Side-chain edits in a minibinder against a Sel1 repeat protein

The target is a Sel1 repeat family protein from Negativicutes, and the sequence used may represent a single domain. The binding site lies mostly on its helices, with a few loop residues, and mixes aromatic and aliphatic side chains with charged ones. The binder is a helical miniprotein of 79 residues. All structures and binding effects described here are computed, and none is measured.

Target sequence: MDVEKYYQQIVDTFSCFLRMDKKQAFYAVQQEANAHNAVALYIMGLYFEGGYGIVSIDKACAENYYQRAAQRGDVIASLRMMEKQSKVDPFVFKKAQILASKGACHAQDYLGWCYSKGISVAQSDLQAIKWFRRGSAQGYAAAQNHLGEMYIRCMGNYFLDDDSLEERMGKAKWRNKALLQYYQAAAQEYAPAQHNIGWELLWGNDPFHLENTDPAAWFQKAAEQGMVEAQEFLGIWFSDEENDFPFEQAMEWLETAALRGAALAQYALGERYEEGDGFPQSYASAAYWFQQAASQGEECAQYRLGILYDKGRGVPQSDEKALYWLHKAEALGSREAHDYLMIKLQEQCNFSKK

Starting binder sequence: MSESLKELAKKLSSVSSANSFVLVRILRFVSSYSENKSDEEVKELLEELKPLIKEVFKGGDAHRLRIKLFKIRKKFLKK

In the starting model, binder helices 1 and 2 lie against target I152, R153, M155, G156, F159 and L160. Helix 2 also reaches target R175, E200 and W203, while helix 4 covers a patch that includes target W199, L202, F233 and L264. Each variant carries one binder edit and is compared with the reference, the best design up to that point, which is initially the starting sequence.

1. With K10Y, in binder helix 1, computed binding goes down. The lysine only grazes target L160, and the tyrosine does no more. Farther away, binder K74 gains a contact with target W237, but binder I67 leaves target E232 and binder K78 loses its salt bridge to target D240. The aromatic ring finds no new packing, although the local contacts do not explain the decline. K10 is retained.

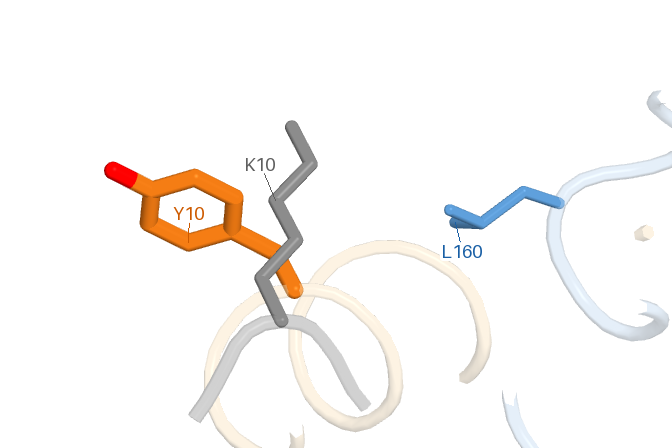
The K10Y edit beside target L160, with the old side chain gray, the new one orange and target residues blue, as in all the close-ups. The close-ups each come from a single predicted structure, whose polar contacts are dashed; the text follows the consensus of the predictions, so the two can differ.

2. S17P, at the start of helix 2, is predicted to boost binding. The serine makes only marginal contact with target R153, whereas the proline packs against target S116 and M150. Binder V15 also gains a backbone hydrogen bond to R153, while binder A9 loses contact with target L160. Proline is readily accommodated in the first turn of a helix, and the gain plausibly comes from placing a small nonpolar side chain against this part of the target. The variant becomes the reference.

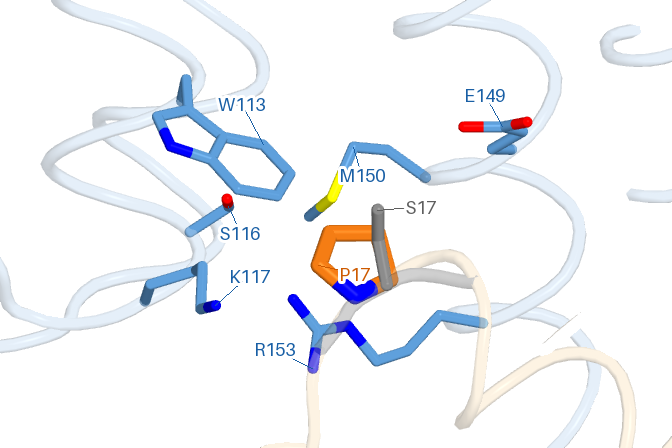
The S17P edit with target S116, K117, M150 and R153.

3. Predicted affinity rises with R25D, a charge reversal in helix 2. The arginine forms a salt bridge with target E200 and rests on target W203, but it also sits near the positive charge of target R175. The aspartate keeps the W203 contact and adds a hydrogen bond to it, and binder R28 takes over the bridge to E200. Smaller shifts occur elsewhere, including loss of the hydrogen bond from binder R66 to target N196. The likely benefit is less crowding of positive charge near R175, with E200 still paired. The edit is carried forward.

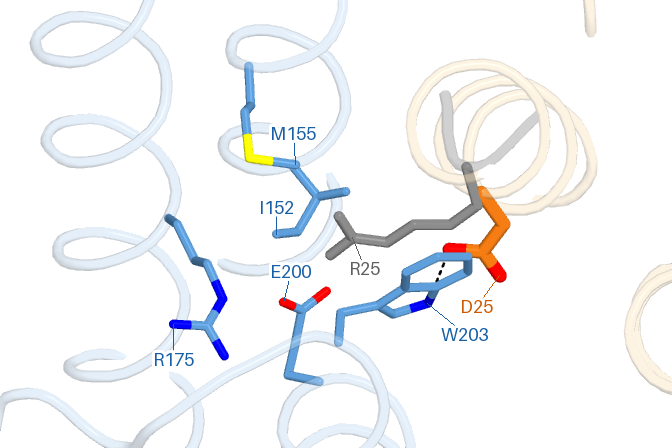
The R25D edit with target R175, E200 and W203.

4. E35D, further along helix 2, leaves computed binding about the same. The glutamate lies near target D163, which carries the same charge, and the shorter aspartate has no persistent target contact. The repulsion is probably too weak for its removal to matter. The reference keeps E35.

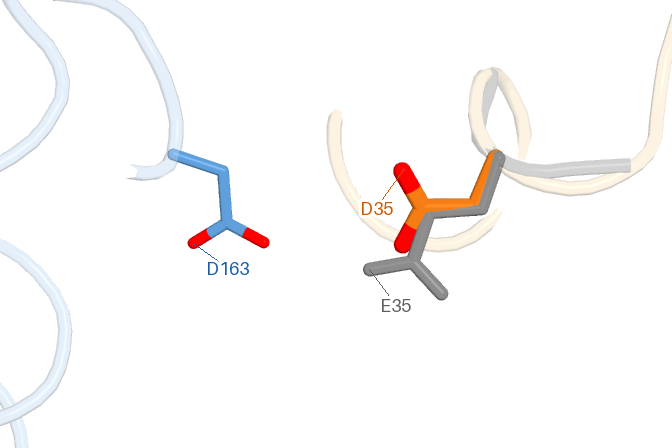
The E35D edit near target D163.

5. F70D, in helix 4, underperforms in silico. The phenylalanine nestles among target W199, L202, W203 and W237, whereas the aspartate contacts only target F233. Binder I67 loses its own contact with F233, and binder K78 loses a salt bridge to target E242. A short, charged side chain is a poor match for this hydrophobic surface, so lost packing and the cost of shielding a carboxylate from water are the likely causes. F70 stays.

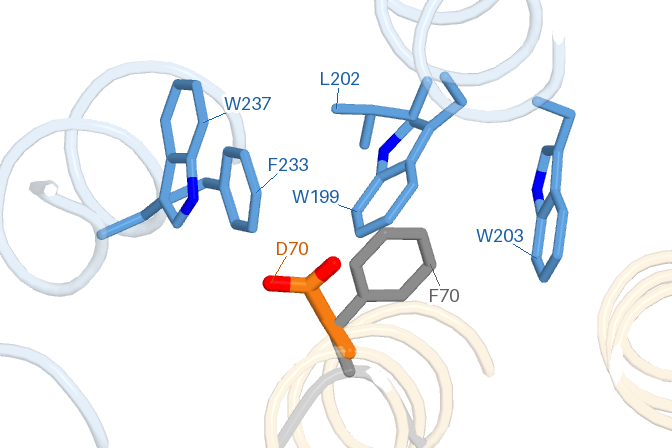
The F70D edit among target W199, L202, W203, F233 and W237.

6. Predicted affinity is essentially unchanged by M1Y, at the binder's N-terminus. Neither side chain holds a contact with the target, so the ring has no evident surface to exploit. A hydrogen bond appears between binder S13 and target D125 without a discernible benefit. The edit is not adopted.

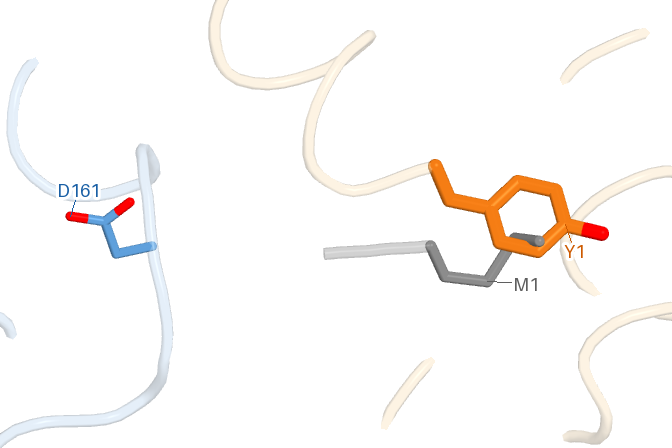
The M1Y edit with target D161.

7. K78Q, near the end of helix 4, has no clear effect on computed binding. The lysine's salt bridge to target E242 disappears, and the glutamine finds no lasting partner. Elsewhere, binder H63 gains a hydrogen bond to the backbone of target E229. A salt bridge so near the chain end may contribute little, since water competes well for exposed charges. The reference is unchanged.

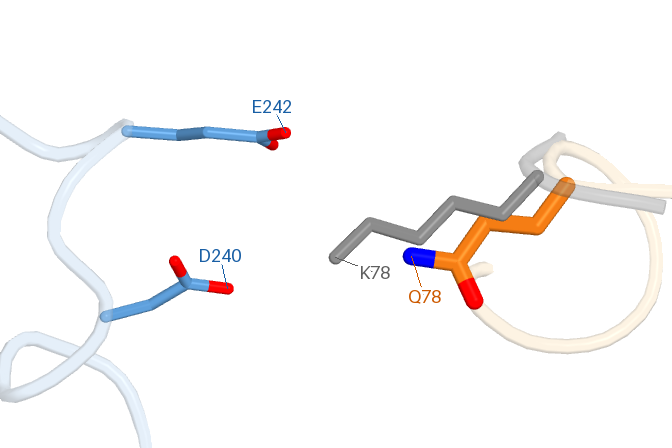
The K78Q edit with target D240 and E242.

8. R28K, in helix 2, is predicted to diminish binding. Like the arginine, the lysine lies against target M155, F159 and W203 and forms a salt bridge with target E200, and it even avoids the close approach to target R175. However, binder D25 now sits near the like charge of E200, binder F21 loses target I152, and binder P17 loses target K117. The retained contacts do not account for the decline, but they suggest that positive charge alone is insufficient. Arginine's longer reach and flat guanidinium group may fit better between the aromatic rings and the glutamate. R28 is kept.

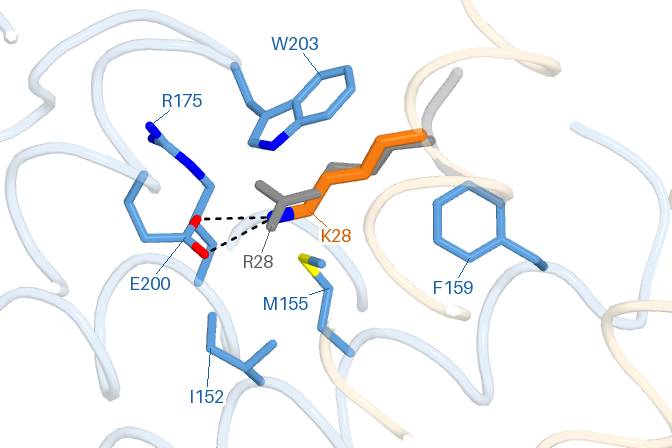
The R28K edit with target M155, F159, R175, E200 and W203.

9. E3K, in helix 1, performs on a par with the reference in silico. Neither residue engages the target, which probably explains why reversing the charge matters so little. The accompanying changes are remote, including another loss of the bridge between binder K78 and target E242. The edit is dropped.

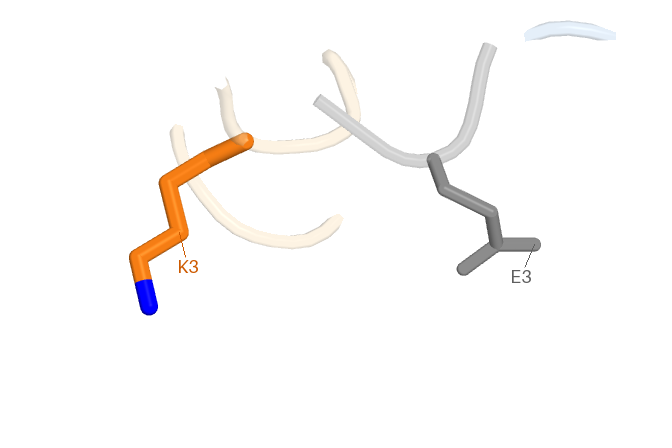
The E3K edit, with the old binder laid onto the new pose and no target residue close enough to be drawn.

10. Computed binding goes down sharply with R66F, in helix 4. Both side chains rest on target W199. Elsewhere, binder R28 loses target M155 and binder K78 loses target E242, while binder K74 gains a contact with target D240. These changes do not explain so large an effect. One possibility is that a flexible, charged side chain suits a spot bordered by W199 and the polar target N196 better than a rigid hydrophobic ring does. The reference retains R66.

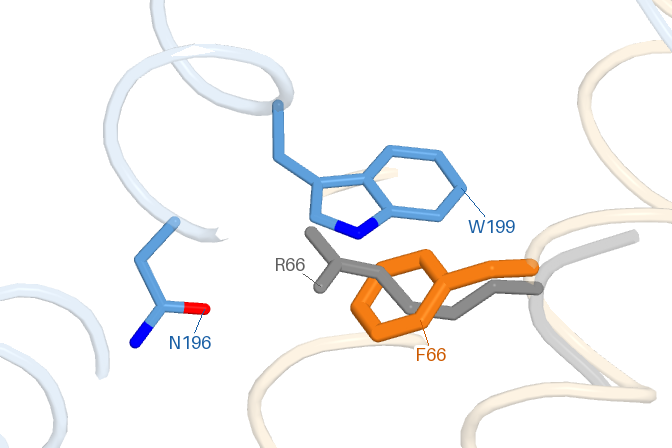
The R66F edit with target N196 and W199.

11. R28Y, in helix 2, underperforms by a wide margin in silico. The tyrosine preserves the packing against target M155 and F159 but gives up both the W203 contact and the salt bridge to E200. Escaping the like charge of target R175 evidently does not compensate. Lysine keeps those two interactions and costs less, which suggests that the position needs both a positive charge and the shape of arginine. R28 again stays.

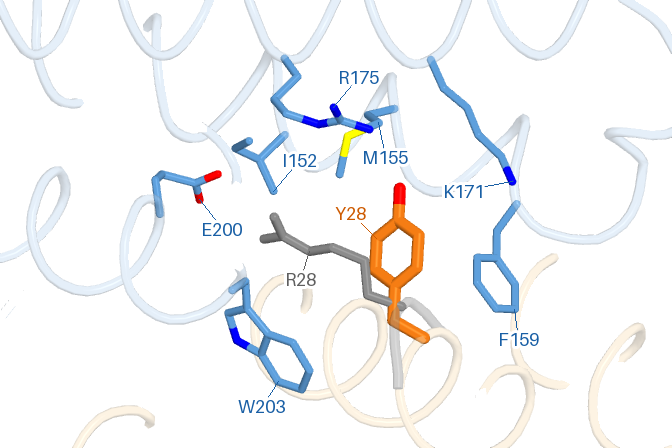
The R28Y edit with target M155, F159, R175, E200 and W203.

12. With S16Y, in the loop between helices 1 and 2, predicted affinity holds roughly steady. The serine just brushes target R153, while the tyrosine leans on target K117. Contact with a flexible lysine at the margin of the site seems to add little. The edit is not carried forward.

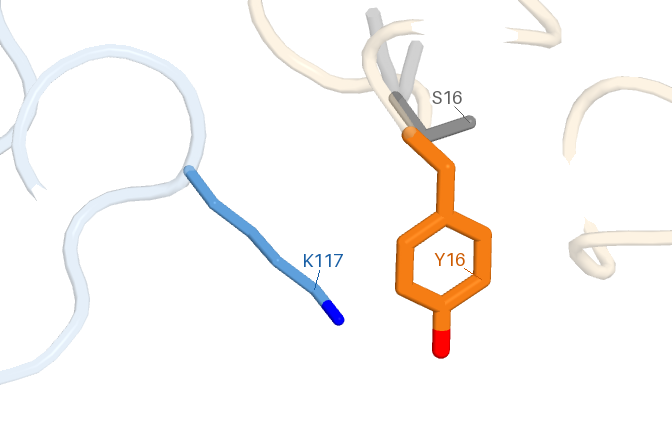
The S16Y edit beside target K117.

13. Predicted affinity falls with L27Y, in helix 2. The leucine packs against target F159, and the tyrosine touches both F159 and G156. Binder P17 loses its contact with target S116, while binder I67 gains one with target E232. A glycine lets a neighboring helix approach closely, so a bulkier side chain here may disturb the seating of helix 2 despite the added contact. L27 remains.

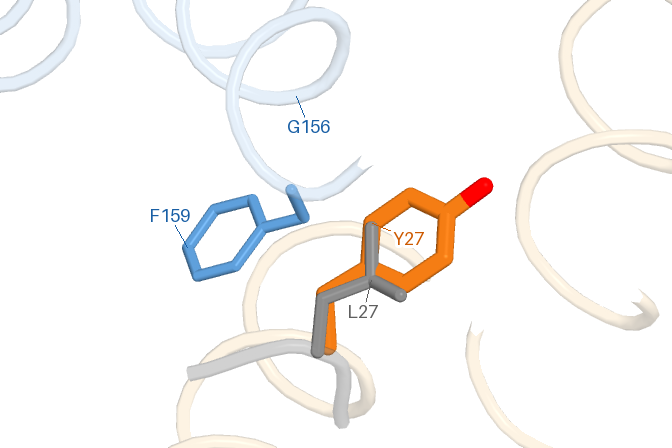
The L27Y edit with target G156 and F159.

14. F21V, in helix 2, outperforms the reference in silico. The valine contacts the same target residues as the phenylalanine, E149 and I152, so the visible changes are elsewhere. Binder S16 gains a backbone hydrogen bond to target R153, binder S13 gains a hydrogen bond to target D125, and binder P17 exchanges target K117 for M150. Contacts from binder K6 to target L160 and from binder I67 to target I236 are lost. The smaller side chain may let the start of helix 2 and the preceding loop settle more snugly. This variant becomes the reference.

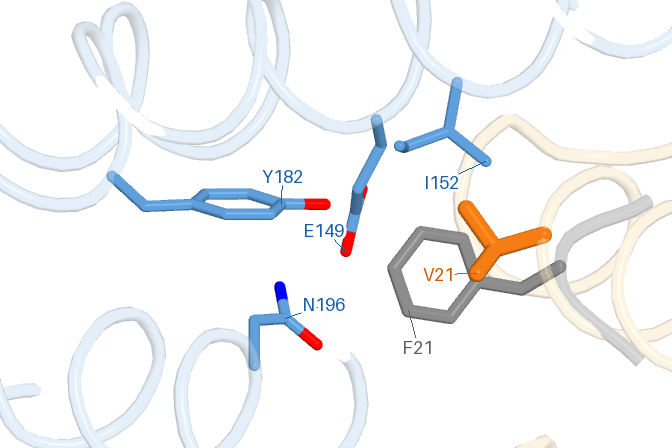
The F21V edit with target E149, I152, Y182 and N196.

15. P17V, at the start of helix 2, makes little difference to computed binding. The valine keeps the contact with target M150 and trades target S116 for E149. Binder L12 loses packing on target R153, and the hydrogen bonds from binder S16 to R153 and from binder R66 to target N196 lapse. The tie suggests that the advantage over serine comes from compact nonpolar packing and does not require the proline ring. P17 is retained.

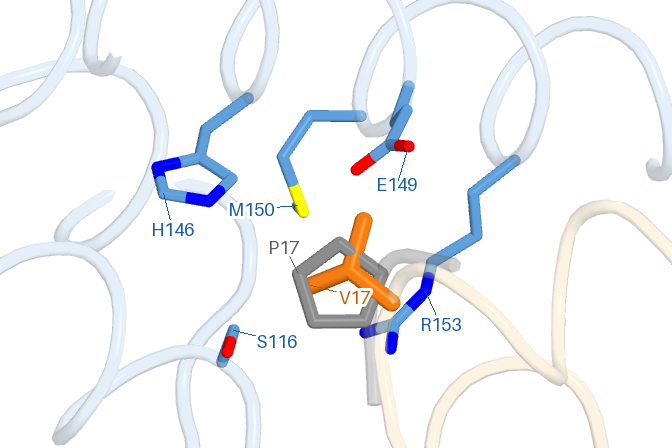
The P17V edit with target S116, E149, M150 and R153.

The best design overall combines S17P, R25D and F21V, all in helix 2. Its predicted binding is far better than that of the starting design, and its interface is modelled with confidence.

Final binder sequence: MSESLKELAKKLSSVSPANSVVLVDILRFVSSYSENKSDEEVKELLEELKPLIKEVFKGGDAHRLRIKLFKIRKKFLKK

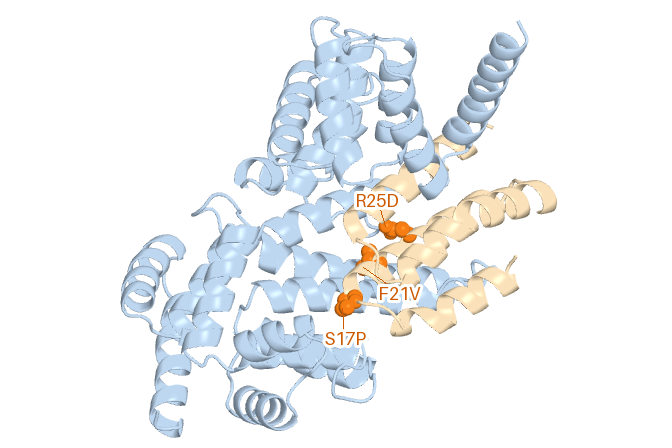
The whole final complex, with the target pale blue, the binder pale orange and the side chains that differ from the start shown as orange spheres.

For this target, the predictions favor compact side chains along binder helix 2: proline or valine at 17 against target M150, valine over phenylalanine at 21 against target E149 and I152, and leucine over tyrosine at 27 against target F159. Just before this helix, binder L12, V15 and S16 make backbone hydrogen bonds to target R153 in the final model. Near target R175, E200 and W203, the preferred arrangement is aspartate at binder position 25, hydrogen-bonded to W203, with arginine at 28 supplying both packing and the salt bridge to E200.

On helix 4, the predictions favor the hydrophobic ring of binder F70 among target W199, L202, W203 and W237, together with arginine at 66 beside target N196 and W199. The edits tried at binder positions 1, 3, 16, 35 and 78 make little computed difference. The changes to avoid are an aromatic replacement for R28 or R66 above all, followed by lysine at 28, aspartate at 70, and tyrosine at 10 or 27.